# Mutating a minibinder against a phage head-tail adaptor

The target is a putative SPP1-family phage head-tail adaptor from Proteiniclasticum, possibly a single domain of that protein. Its site combines strand residues with neighboring loops, and the binder is a helical miniprotein of 63 residues.

Target sequence: MIRRNKYTHDELNSGQLSYGCDKHTRDAAGKRTGSTFEIAGILNFKNMSLRESDYNLYEAIDKVIARKVKVYYVPGIEKNHKVILEGEKYDITRIDPDNEKTFLYLYLERVNV

Starting binder: GPFDEEAALKLMNPNQRQAFLWNRDKIEEAKSPQEALAIIRQYEKVTPKVFKFLLEFFEAMLQ

The two are predicted to dock like this:
């Protein structure tokens, strides 16, 4: 039996992403033998439009931003993490908290294969 | 006993609440118990509270 709440929470409904690190393994000779993605967290997100100022900023530092997403604030996400979103892997170019630390805006650059 | 969603949500932070509500709907739409359990298991290591409440929700659904 389920006593269901009446509330829906629709603010971040574009999908889910995961973030984490690649873990590499090496043999005794130091040769890379494998790689796994270790998930640190899973976040719901909302797609955000990239503005002209976003493009201009990242062009000046020779970066191409593929995605901008809004997530709830979490303290453990870092720029050295990778993001898996809709089956694609991204680097995090910028993590931008709002003034009230309710949300984070993540600026994502596609990782080349 | 019965699963009380409002009580569960009060124990969660905003990110955890969104994850629960999003996945609750996916669990209800799942085409098999295996699909529902796969959704739930993704949280076991990284967000144990979401894992716990999604599992409790799923178990209550089956009764």
């Amino acid at each position: 039996m389920i006593r269901r709440n009446k509330y829906t929470h629709d603010e971040l409904n574009s999908g889910q992403l995961s973030y984490g690190c690649d873990k590499h393994t090496r043999d005794a000779a130091g040769k890379r033998t494998g790689s796994t993605f270790e998930i640190a967290g899973i976040l719901n997100f909302k797609n955000m439009s990239l503005r002209e100022s976003d493009y201009n900023l990242y062009e000046a530092i020779d970066k191409v931003i593929a995605r901008k997403v809004k997530v709830y604030y979490v303290p453990g996400i870092e720029k050295n993490h990778k993001v898996i979103l809709e089956g694609e892997k991204y680097d995090i170019t910028r993590i931008d908290p709002d003034n009230e630390k309710t949300f984070l805006y993540l600026y994502l650059e596609r990782v080349n294969v | 006993g019965p699963f009380d969603e409002e009580a569960a949500l009060k124990l969660m932070n905003p990110n955890q609440r969104q994850a629960f509500l999003w996945n609750r709907d996916k669990i209800e739409e799942a085409k098999s118990p295996q699909e529902a359990l796969a959704i739930i298991r993704q949280y076991e290591k990284v967000t144990p509270k979401v894992f716990k409440f999604l599992l409790e929700f799923f178990e209550a659904m089956l009764q």

All structures and outcomes here are computed, so every statement about binding is a prediction, not a measurement.

At the start, the binder's N-terminus and helices 1 and 4 meet target M1 through N5. Helix 2 lies across target H9, N13, N44 and Y72, while helix 3 covers target I39 through I42. Each candidate is compared with the baseline, the best design so far.

## D4E/E5L

D4E/E5L appears to impair binding severely. In the baseline, binder D4 rests against target R3, while binder E5 touches target I2 and R4 and hydrogen-bonds to the backbone of R3 and N5. The mutant has no reliable placement on the target. Leucine has no side-chain group for hydrogen bonding, a plausible cost, though the longer acid at position 4 may contribute.

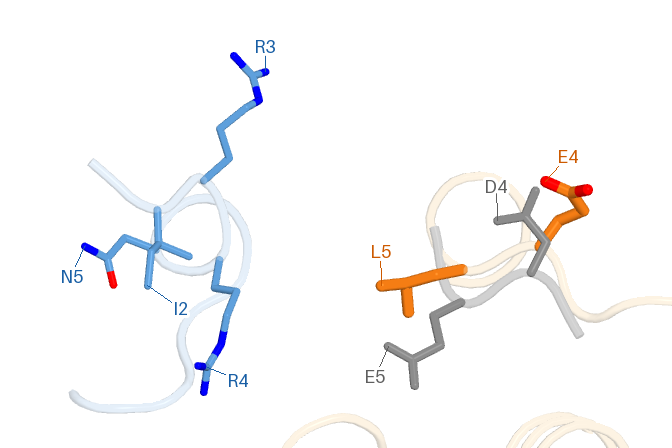
D4E/E5L beside target I2, R3, R4 and N5, with old side chains gray, new ones orange and target residues blue. Only one of the repeated predictions is pictured each time, with dashes for its possible hydrogen bonds; the text follows the consensus of the predictions, so the two can differ.

## N15F/E28T

From what the model says, N15F/E28T likely diminishes binding greatly. Binder N15 sits against target Y72, and binder E28 forms a salt bridge with target R4. Threonine gives up that charge, and phenylalanine brings a bulky, nonpolar ring. Either could explain why the complex becomes uncertain.

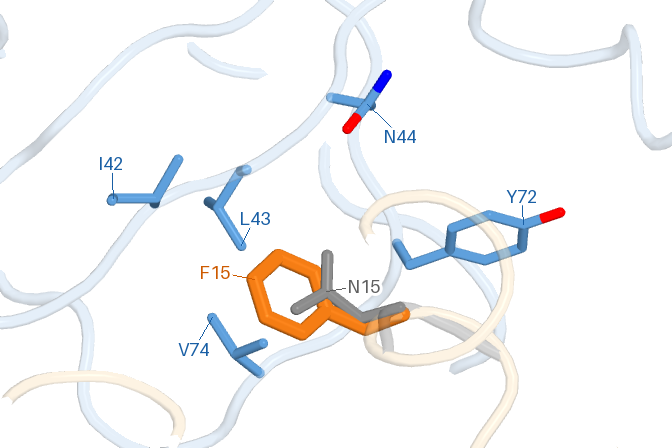
N15F, overlaid on the earlier pose, near target I42, L43, N44, Y72 and V74.

## E5W/M61V

When E5W/M61V is introduced, predicted binding is sharply weakened. Binder E5 in helix 1 and M61 in helix 4 both touch target I2 beforehand, and no dependable pose remains afterward. A second hydrophobic replacement of E5 suggests that its polarity matters beside the target's basic N-terminus, but valine also lacks methionine's reach.

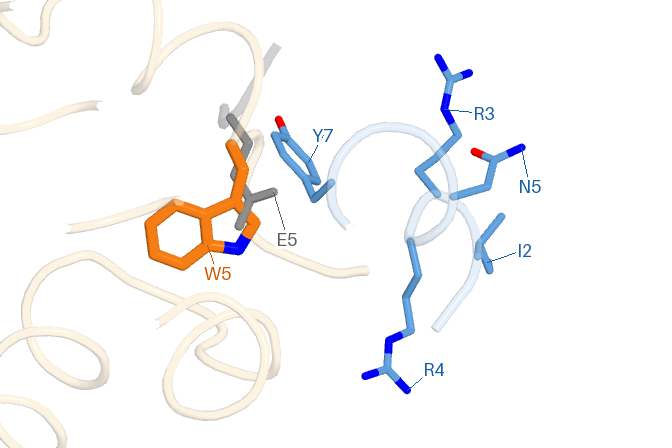
E5W with target I2, R3, R4, N5 and Y7.

## L21F/K45L

As far as modeled binding goes, L21F/K45L is highly detrimental. Binder L21 in helix 2 leans on target H9, whereas binder K45 in helix 3 makes no lasting contact. The candidate cannot be docked with confidence. A rigid ring may fit poorly where leucine sat, although removing the lysine could act indirectly.

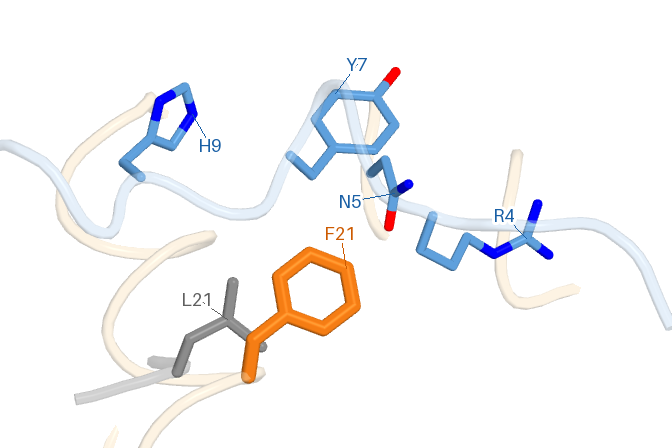
L21F with target R4, N5, Y7 and H9.

## Q18H/E28W

With Q18H/E28W, predicted binding deteriorates drastically, and the model finds no convincing arrangement. Binder Q18 nestles among target H9, N44 and Y72, hydrogen-bonding to target N13 and the L12 backbone. Histidine probably cannot reproduce the geometry of that flexible amide. However, tryptophan also removes binder E28's pairing with target R4, so the causes are entangled.

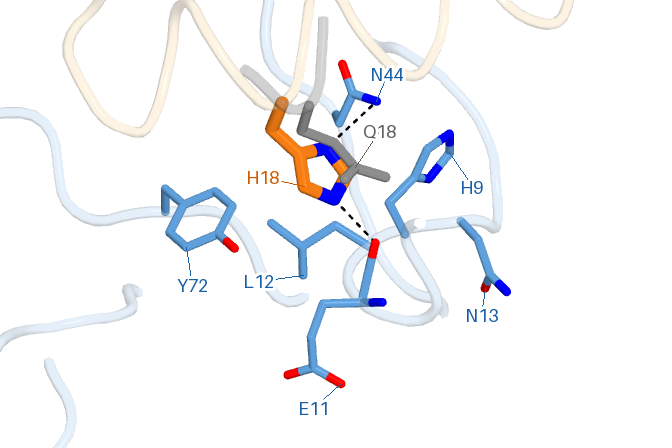
Q18H among target H9, E11, L12, N13, N44 and Y72.

## Q16E/A19S

Q16E/A19S appears to improve binding and becomes the baseline. Both mutations lie in helix 2. Binder position 16 has no persistent contact before or after. A19 grazes target Q16 and N44, and serine adds only a brush with target I42.

The larger changes are elsewhere. Binder E6 gains a salt bridge to target K6 and a hydrogen bond to Y7, and binder Q18 bonds to the target E11 backbone. Binder R24 is no longer close to the like-charged target R4, though binder D25 loses its salt bridge to that arginine. A small shift in seating may explain the gain, which cannot be assigned to either mutation.

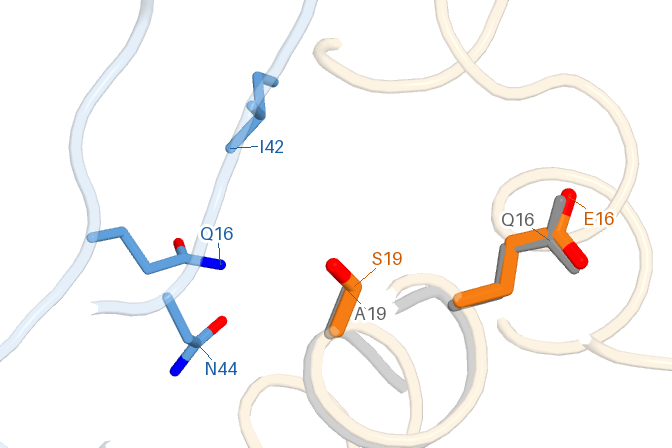
Q16E/A19S with target Q16, I42 and N44.

## E6Y/S19D

The model suggests that E6Y/S19D greatly diminishes binding, leaving the binder's position unresolved. Tyrosine cannot keep the salt bridge from binder E6 to target K6, and may disturb the contact with Y7. Aspartate puts a charge where binder S19 skims the uncharged target Q16, I42 and N44, which could carry a desolvation cost.

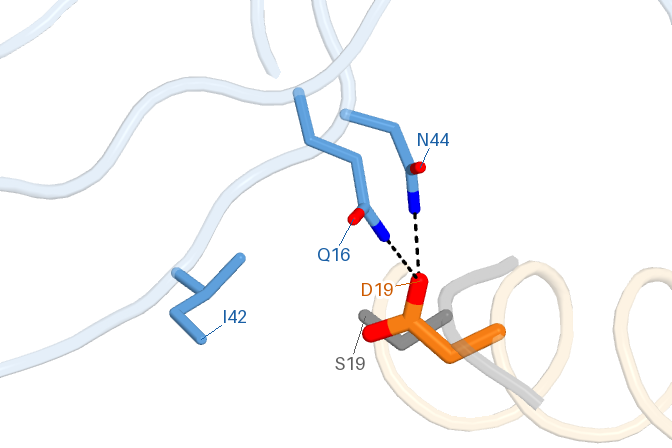
S19D near target Q16, I42 and N44.

## N15H/Q34E

When N15H/Q34E is introduced, predicted binding is essentially unchanged, so the baseline stays. Binder N15 by now only brushes the target, whereas histidine settles against target L43, Y72 and V74. Binder position 34, in helix 3, is disengaged in both forms. Binder V46 picks up target G41, but binder E6 loses its salt bridge and Q18 its bond to the target E11 backbone. These gains and losses may cancel.

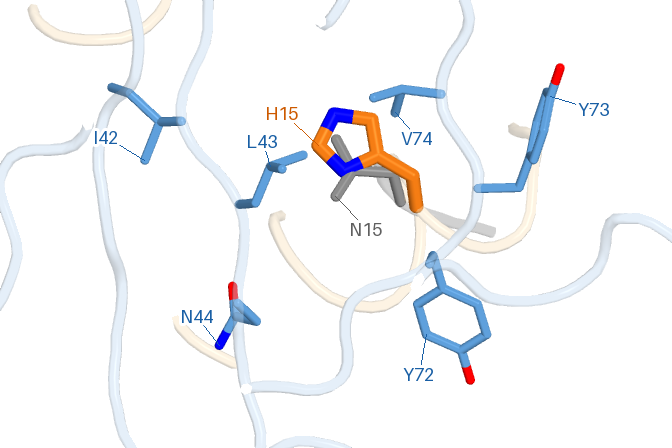
N15H with target I42, L43, N44, Y72, Y73 and V74.

## E6D/S19N

For modeled binding, E6D/S19N is detrimental. The shorter acid at binder position 6 trades target K6 and Y7 for packing and a hydrogen bond with target N5. Binder N19 and N15 both gain bonds to the target I42 backbone. Meanwhile, binder R24 again approaches target R4, and binder E28 loses a salt bridge it has been making with target R3. The poorer electrostatics seem to outweigh the new hydrogen bonds.

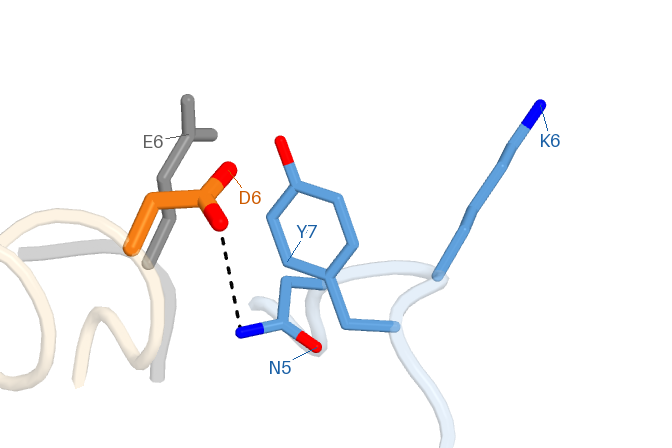
E6D beside target N5, K6 and Y7.

## N15H/Y43F

With N15H/Y43F, predicted binding improves, and both mutations are carried forward. Binder H15 again covers target L43, Y72 and V74. Binder F43 keeps tyrosine's packing on target I42 but loses its hydrogen bond to target Q16, which now bonds with binder N23 and Q42. Binder E6 gives up its hydrogen bond to target Y7, and binder Q18 its packing on H9.

The hydroxyl thus looks dispensable when other polar groups can satisfy the target's glutamine. Since N15H was neutral with another partner, the benefit may need Y43F, but neither is tested alone.

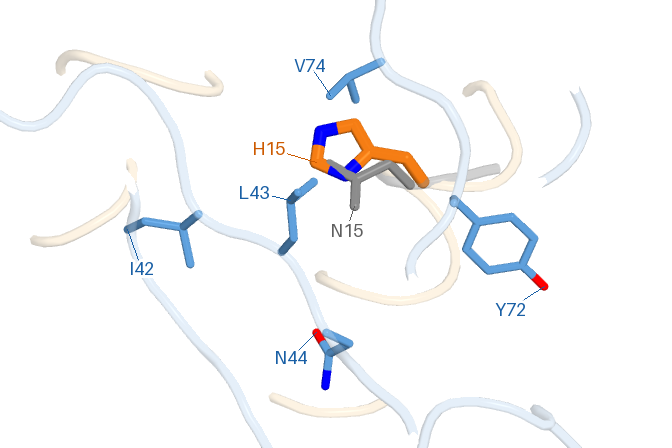
N15H with target I42, L43, N44, Y72 and V74.

## R24F/F43D

R24F/F43D appears to impair binding badly, and no trustworthy complex emerges. Binder R24 has no regular target partner at this stage, while binder F43 lies on target I42. Swapping that ring for a carboxylate beside an isoleucine is the more obvious liability, though a new hydrophobe at position 24 could also be unfavorable.

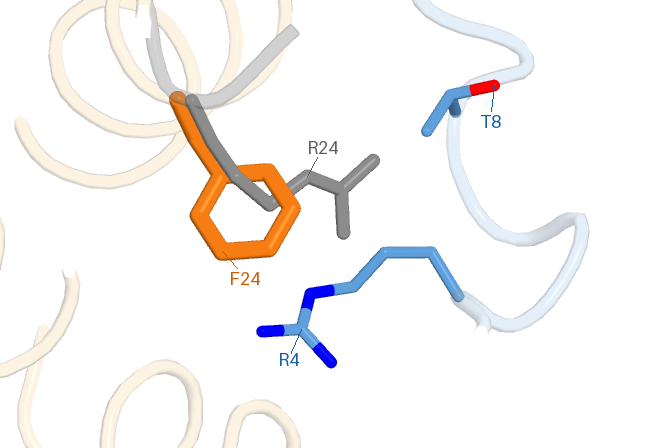
R24F, superposed on the earlier pose, with target R4 and T8.

## F43V/F57V

According to the model, F43V/F57V likely diminishes binding by a wide margin, with no well-defined pose. Valine keeps binder position 43 hydrophobic but may be too short to cover target I42. Binder F57 in helix 4 no longer holds a target contact, so its replacement might instead harm the fold. Valine also favors helices less than phenylalanine does.

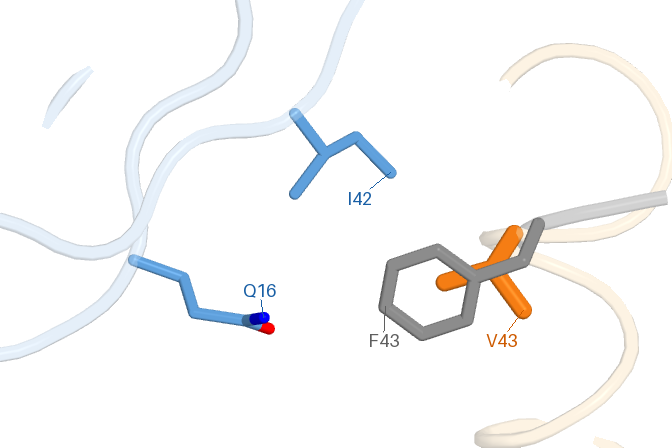
F43V near target Q16 and I42.

## H15I/Q42S

When H15I/Q42S is introduced, computed binding is greatly weakened and the docking becomes unreliable. Binder H15 had covered target L43, Y72 and V74, and branched isoleucine may suit that patch less than a flat, polar ring. Serine is probably too short to replace binder Q42, which both touches target I42 and hydrogen-bonds to target Q16.

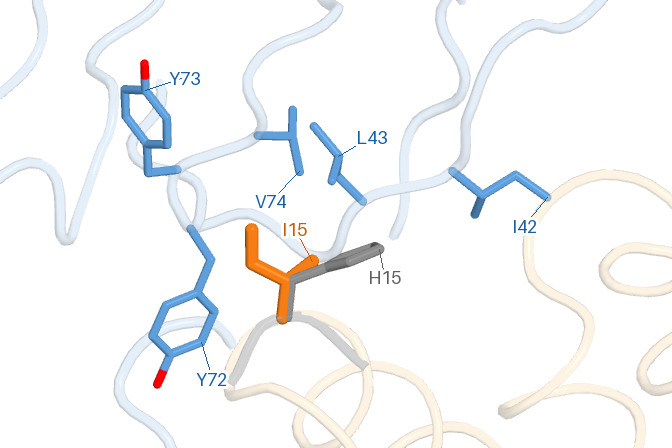
H15I, placed on the earlier pose, with target I42, L43, Y72, Y73 and V74.

## P14I/D25H

As far as predicted binding goes, P14I/D25H is strongly detrimental. Isoleucine still meets target Y72, as binder P14 did, and binder position 25 has no stable contact either way. The visible loss is the hydrogen bond from binder Q18 to target N13. Proline may set the start of helix 2 and so position Q18, but the contacts only partly explain so large a drop.

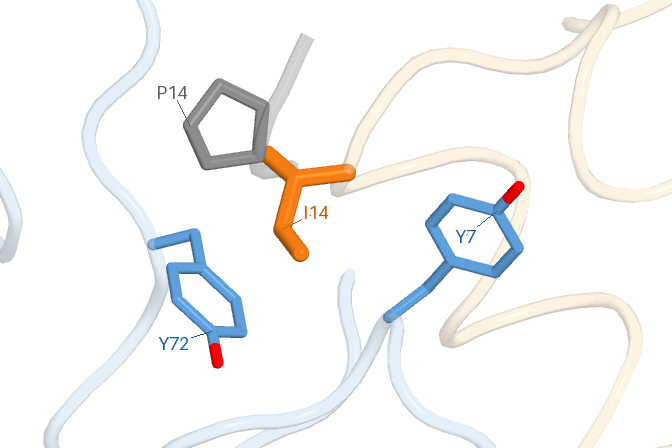
P14I with target Y7 and Y72.

## P14E/D25R

With P14E/D25R, modeled binding deteriorates. Glutamate also preserves the contact with target Y72, binder R25 finds no lasting partner, and binder R17 gains packing on target Y7. These contacts do not explain the decline. Both candidates that replace P14 also remove D25, so either proline's rigidity or the acid's charge could matter.

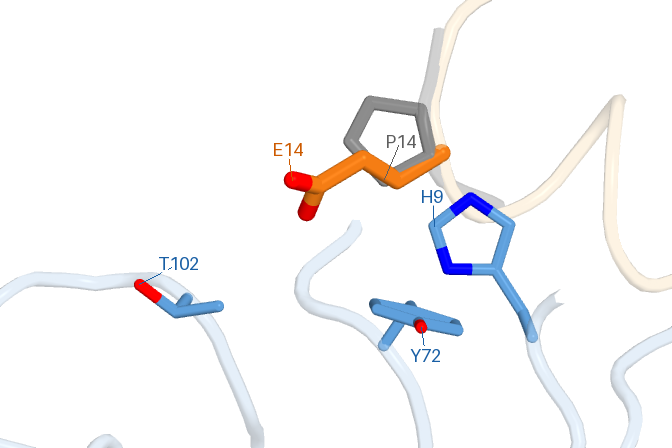
P14E with target H9, Y72 and T102.

## N13F/Q34E

N13F/Q34E appears to improve binding and becomes the baseline. Neither binder position 13, in the loop before helix 2, nor position 34 holds a target contact before or after. An effect on the binder's conformation or overall charge is possible, but the contacts offer no explanation. Q34E earlier belonged to a neutral pair, which is not enough to credit N13F alone.

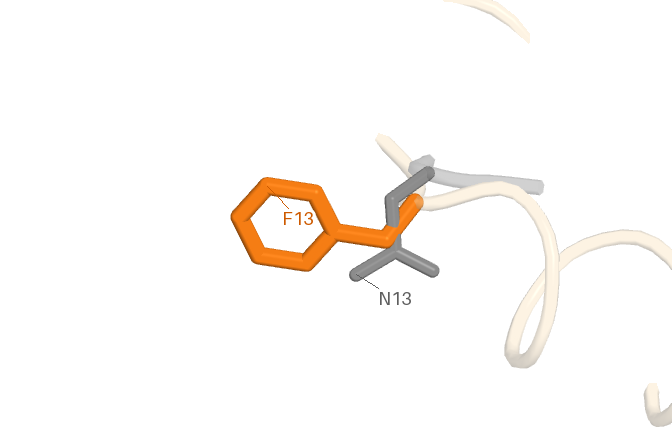
N13F, with no target residue near enough to be drawn.

## The resulting design and its site

The best design carries Q16E/A19S, N15H/Y43F and N13F/Q34E. It is predicted to bind far better than the start, with a confidently modeled interface.

Final binder: GPFDEEAALKLMFPHERQSFLWNRDKIEEAKSPEEALAIIRQFEKVTPKVFKFLLEFFEAMLQ

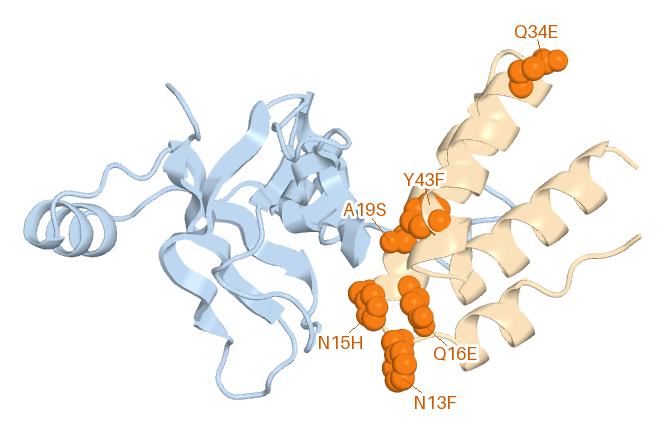
The final complex, with the target pale blue, the binder pale orange and side chains that differ from the start as orange spheres.

The predictions favor an interface centered on helix 2. Binder Q18 supplies a long, neutral amide that hydrogen-bonds to target N13 and the H9 and L12 backbone. Binder P14 rests on target Y72, and H15 lays a polar ring across target L43, Y72 and V74. Binder L21 provides aliphatic packing on target Y7, T8 and H9, while W22, never varied, spans target H9, N13, G15 and N44. Binder D25 ends up hydrogen-bonded to target H9.

On one flank, the models favor an aromatic residue at binder position 43 over target I42, with binder V46 covering target I39, A40 and I42, and the amides of binder N23 and Q42 satisfying target Q16. On the other, binder E6 and L9 pack against target Y7. The early contacts with target M1 through R4 are absent from the final interface.

The predictions argue against replacing binder P14 or Q18, shrinking positions 42 and 43, putting an acid at 19 or 43, exchanging E6, or making 5 or 15 purely hydrophobic. Because every candidate changes a pair of residues, each of these preferences remains an inference.